# A nanobody against 7,8-dihydroneopterin aldolase

The starting design was a 116-residue nanobody seated on a largely helical surface of 7,8-dihydroneopterin aldolase from Bacillaceae. All structures and binding outcomes described here were computed, not measured.

Target sequence: MDKIHVKGMKFYGYHGLYPEENKLGQRYIVHLTIETDLSKAGKTDHMDNSIDYGRIYEVTKEIVEGRARKLVEALAEDIASQLFHAFPTINGINVEIEKPEAPIPGQFDAVGVEIYRENPL

Starting nanobody: EVKLVESGGGLVQPGGSLRLSCAASGSLSDLFRVGWYRQTPGKQRDLVADILSKGSTYYGDSVKGRFTISRDNTKNTVYLQMNSLKPEDTAVYYCYGTDFEGQPYWGQGTQVTVSS

Residues are numbered sequentially along each chain, not by an antibody scheme. In the binder's CDR1, Phe32 lay against target Val59, Glu62, Ile63 and Gln82. In CDR2, Asp50 formed a salt bridge with target Arg55, while Leu52, Ser53 and Lys54 gathered around target Glu62. CDR3 met target Arg67, Gln82 and His85. Each step made one or two swaps in the best design so far, called the reference.

## The CDR1 and CDR2 face

Under R33S and D50G, predicted binding was far worse, and the reference stood. Binder Arg33 had rested on target Ala86, and binder Asp50 had paired with target Arg55. The variant could not be placed reliably. Losing both the packing and the charge pair probably mattered, though their effects could not be separated.

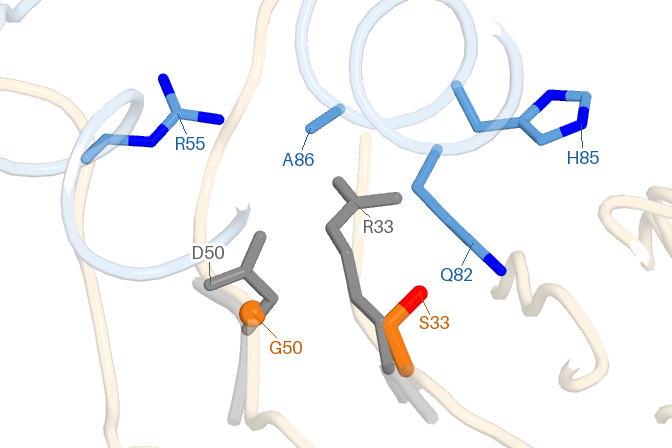
R33S and D50G, with old side chains in gray, new in orange, and target Arg55, Gln82, His85 and Ala86 in blue. Throughout, dashed lines are the polar contacts of just the one model drawn; the text counts only contacts that most of the models share.

The variant with F32K and T57E behaved in the prediction as a severely compromised binder and was dropped. No dependable pose emerged. Lysine would have brought a charge to the nonpolar patch at target Val59 and Ile63, a plausible penalty. Binder Thr57 had only grazed target Arg55.

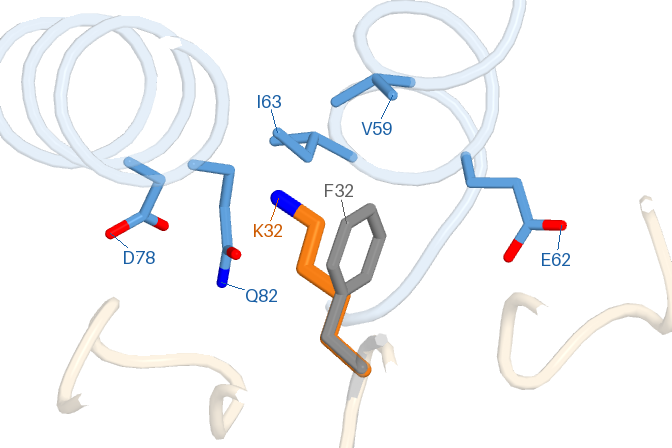
F32K laid onto the earlier pose, among target Val59, Glu62, Ile63 and Gln82.

## Around target Gln82 and His85

With S56G and T98K made, binding was expected to be much poorer, so neither was kept. Binder Ser56 had hydrogen-bonded to target Arg55, and binder Thr98 to target Gln82 while leaning on His85. The variant's position was uncertain, but glycine lacks the hydroxyl, and lysine may have been too long for the threonine's place.

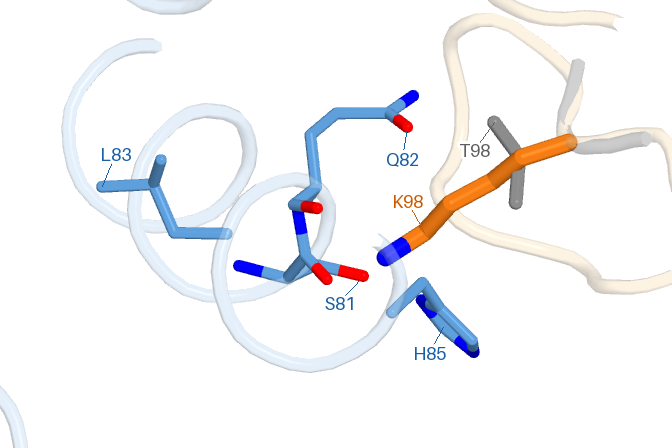
T98K laid onto the earlier pose, near target Ser81, Gln82 and His85.

The modelled grip of the P104E variant tightened, and it became the reference. Binder Pro104 had simply lain against target His85. Glutamate kept that contact and added a hydrogen bond, which apparently outweighed the loss of one from binder Tyr37 to the same histidine's backbone.

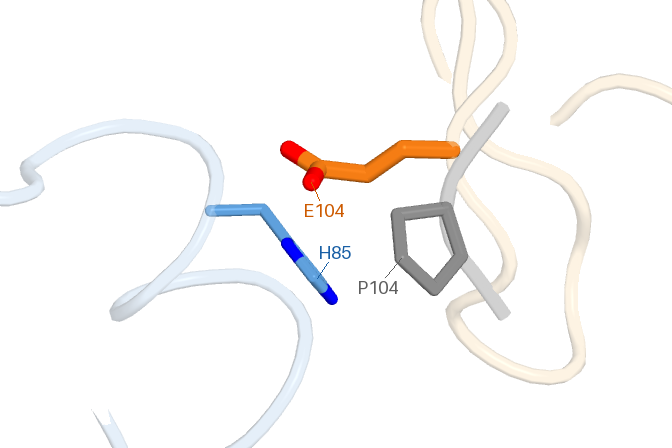
P104E beside target His85.

## The helix bearing target Arg55 and Glu62

Against the new reference, the variant with R33T and L52Y was predicted to bind far more weakly and was set aside. Binder Leu52 had fitted against target Glu58, Val59 and Glu62. Tyrosine may have crowded that site, and threonine may have fallen short of target Ala86, but there was no trustworthy pose to confirm either.

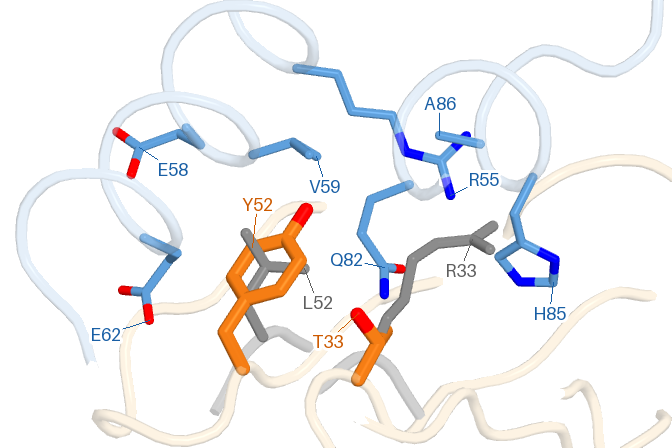
L52Y and R33T with target Glu58, Val59, Glu62 and Ala86.

For S53I and T57Q, computed binding improved, and both were carried forward. Binder Ile53 gave up serine's side-chain hydrogen bond to target Glu62 but kept the backbone one, while binder Gln57 merely brushed target Arg55. Elsewhere, the backbone of binder Ser56 gained a bond to Glu62, and target Arg67 exchanged a bond with the backbone of binder Ser29 for a salt bridge with binder Glu101. The benefit may have come from this resettling, with neither swap isolated.

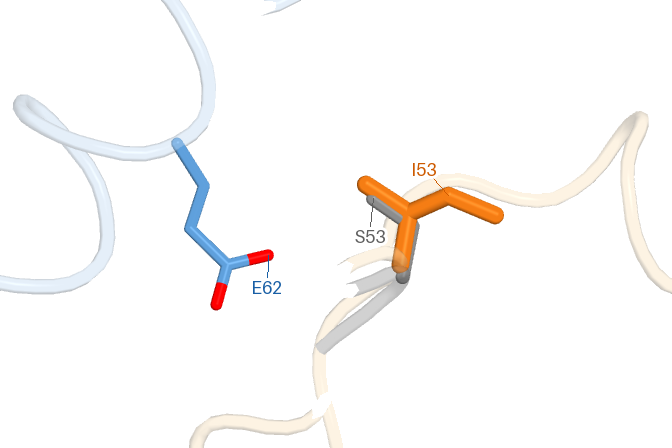
S53I beside target Glu62.

Under F32R and K54R, predicted binding was much worse, and the reference was retained. Binder Lys54 had lain on target Glu62, bonding to it through the backbone, and had also bonded to the backbone of target Glu65. No reliable pose was found. As with lysine earlier, a charged replacement for binder Phe32 probably suited the nonpolar patch poorly, although K54R may have contributed.

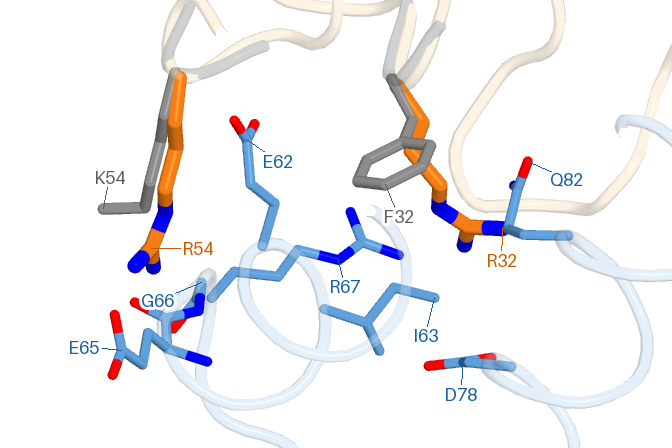
F32R and K54R laid onto the earlier pose, with target Glu62, Ile63, Glu65 and Gln82.

The variant with L52Y and G102D behaved as a far weaker binder in the model and was discarded. Tyrosine again replaced the leucine lying along the target helix, and again the placement was unresolved. Binder Gly102 had bonded through its backbone to target His85, a close approach that aspartate might have disturbed.

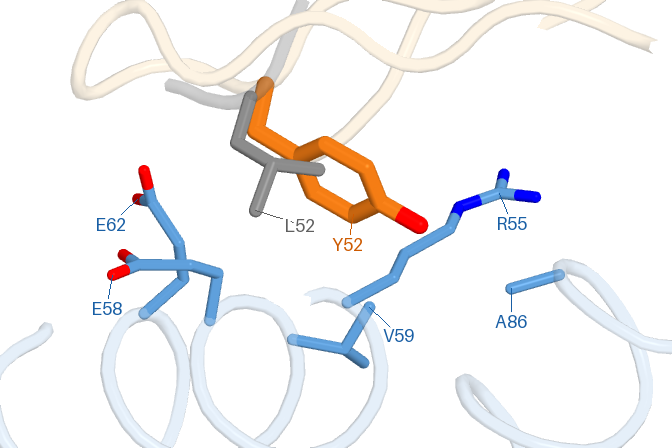
L52Y among target Arg55, Glu58, Val59 and Glu62.

With D50N made alone, binding was expected to be far poorer, and aspartate stayed. Asparagine is nearly the same size but uncharged, and it held no lasting contact where the salt bridge to target Arg55 had been. Binder Leu52 also lost touch with target Arg55 and Glu58, and binder Arg33 shifted from target Ala86 to Gln82. New hydrogen bonds elsewhere did not compensate, suggesting that the charge pair anchored this face.

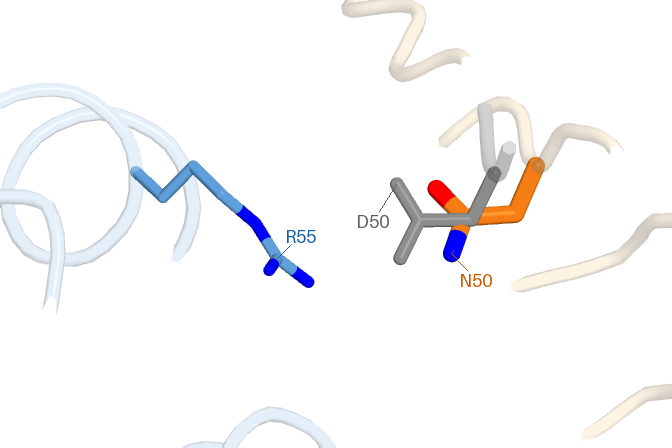
D50N beside target Arg55.

The predicted grip of the variant with L52S and I53Y loosened sharply, and it was rejected. It had no well-defined pose. Serine was probably too small and polar to replace leucine against the target helix. Binder Ile53 had bonded to target Glu62 only through its backbone, so the contacts said little about tyrosine there.

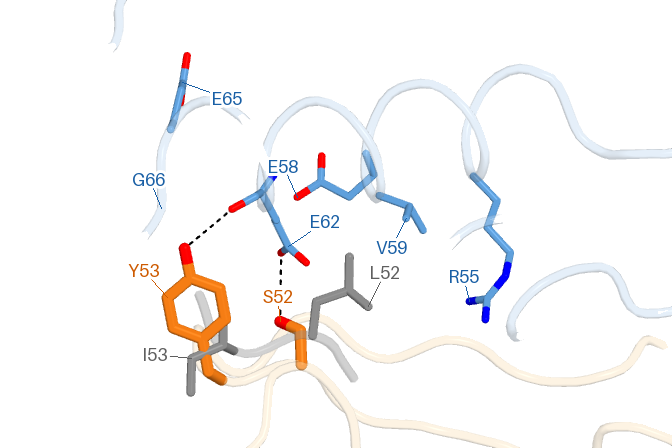
L52S and I53Y with target Arg55, Glu58, Val59 and Glu62.

## The helix from target Ser81 to Ala86

Compared with the reference, the variant with T98V and D99S was predicted to bind more tightly, and it took over. Binder Val98 stayed against target His85 without threonine's hydrogen bond to Gln82, and binder Ser99 preserved the backbone bond to target Gln82. Binder Arg33 gained a bond to the His85 backbone, while binder Lys54 lost its bond to target Glu65 and binder Asp61 eased off target Asp48. A more nonpolar contact, or less negative charge near an acidic surface, may have helped, but the contacts did not settle it.

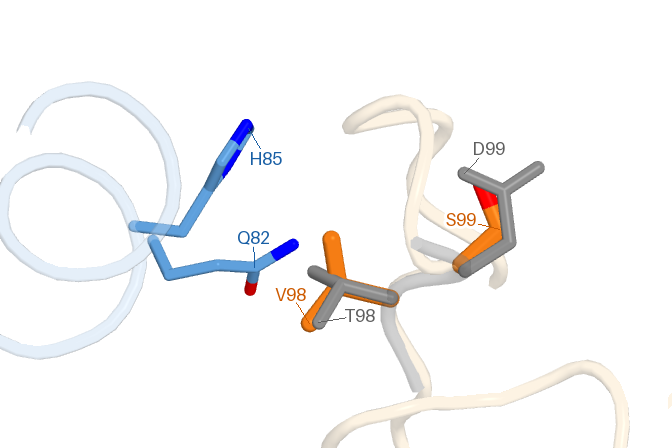
T98V and D99S beside target Gln82 and His85.

For V98T and G102A, computed binding worsened, and the reference held. Threonine restored the hydrogen bond to target Gln82. Alanine kept the backbone bond to target His85 and added contact with Ser81, while binder Lys54 came to rest on target Glu65. These added contacts did not explain the decline.

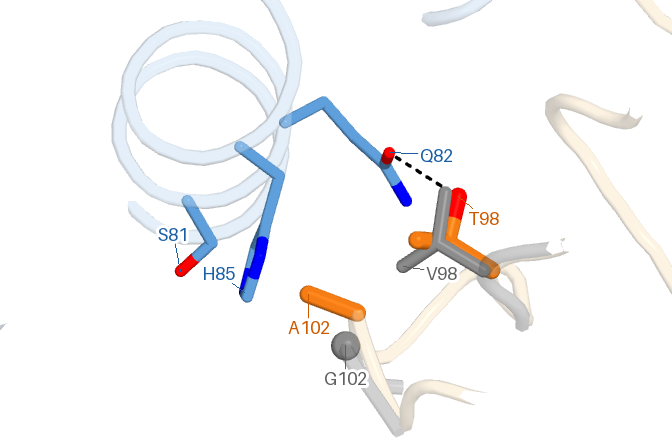
G102A and V98T with target Ser81, Gln82 and His85.

Under R33Y and G102S, predicted binding was far worse, and neither swap was adopted. Binder Tyr33 lay against target Val59, Gln82 and Ala86 and bonded to the Gln82 backbone, while binder Ser102 bonded to target Ser81. Both positions had given up their hydrogen bonds to target His85, which may have been worth more than the replacements.

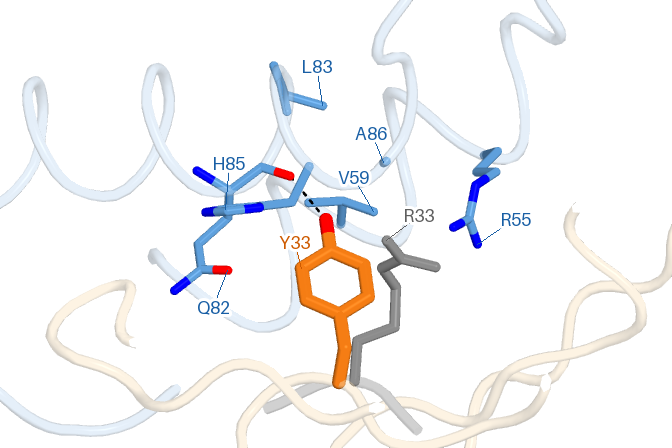
R33Y among target Val59, Gln82, His85 and Ala86.

## CDR2 from target Arg55 to Glu65

The variant with D50N and K54R behaved as a badly compromised binder in the prediction and was not kept. It could not be positioned with confidence. Removing the charge that paired with target Arg55 had already been costly alone and was probably enough again, leaving the arginine's part unclear.

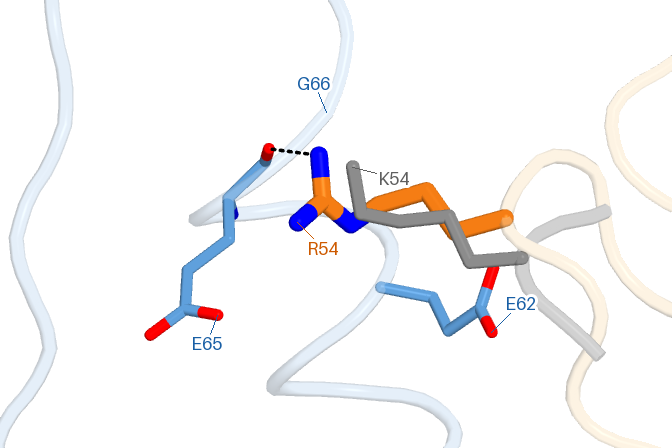
K54R near target Glu62, Glu65 and Gly66.

With K54R and V98T made, binding was expected to be much poorer, and the reference remained. Binder Arg54 kept lysine's contacts with target Glu62, lay against Glu65 and bonded to its backbone, and binder Thr98 regained its bond to target Gln82. However, binder Arg33 lost its bond to target His85, and binder Leu52 left target Glu58. Those losses may have outweighed the local gains.

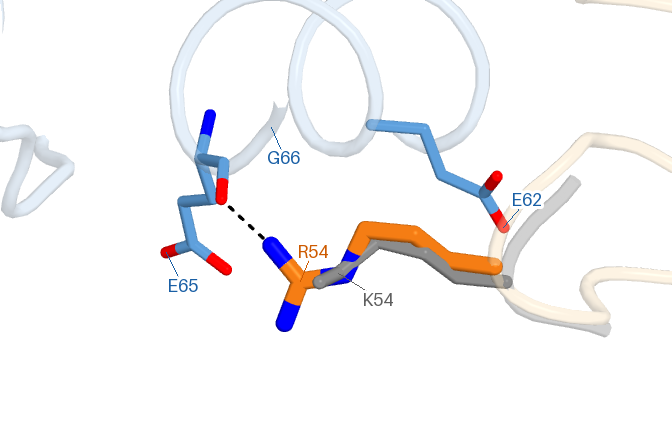
K54R with target Glu62, Glu65 and Gly66.

The modelled grip of the variant with L52I and I53F loosened greatly, and it was dropped. Binder Ile52 reached target Val59 and Glu62 but no longer Arg55 or Glu58. Binder Phe53 leaned on Glu62 without the former backbone bond. Binder Ser56 also lost its backbone bond to that glutamate, and binder Tyr58 left target Asp52. The altered shapes seemed to have unseated the loop, although both side chains remained nonpolar.

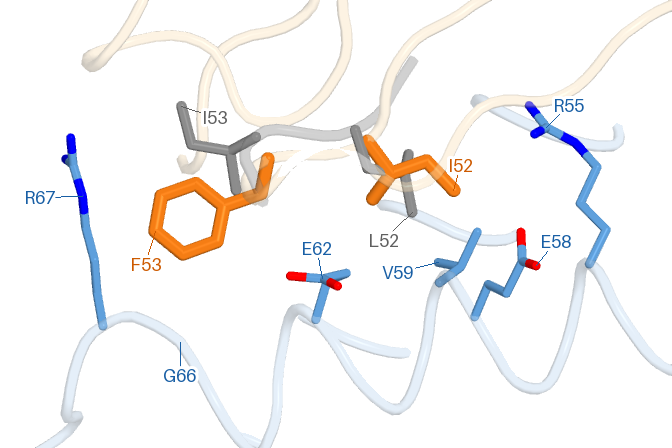
L52I and I53F with target Arg55, Glu58, Val59 and Glu62.

## The whole interface

The best design carried S53I, T57Q, T98V, D99S and P104E, and was predicted to bind far better than the start.

Final nanobody: EVKLVESGGGLVQPGGSLRLSCAASGSLSDLFRVGWYRQTPGKQRDLVADILIKGSQYYGDSVKGRFTISRDNTKNTVYLQMNSLKPEDTAVYYCYGVSFEGQEYWGQGTQVTVSS

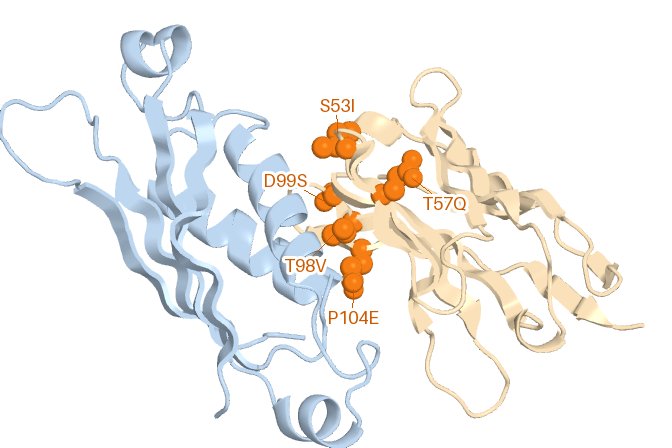
The final complex, with the target pale blue, the binder pale orange and side chains that differ from the start as orange spheres.

The predictions favored a binder with a negative charge at position 50 facing target Arg55, and a glutamate at 104 hydrogen-bonding to target His85. These were the only positions tested alone. Paired swaps pointed to phenylalanine at 32 over target Val59 and Ile63, leucine at 52 along the helix, and a CDR2 backbone able to bond to target Glu62. Around target His85, they favored binder Arg33, Gly102, and Val98 together with Ser99.

The changes to avoid, on these predictions, were neutralizing binder Asp50, placing a positive charge at 32 or 98, reshaping Leu52 and adding a side chain at 102. Aromatic residues at 53 and arginine at 54 also appeared only in variants predicted to be weaker, always with a second swap. Extra local contacts did not reliably improve computed binding, especially when established ones were lost.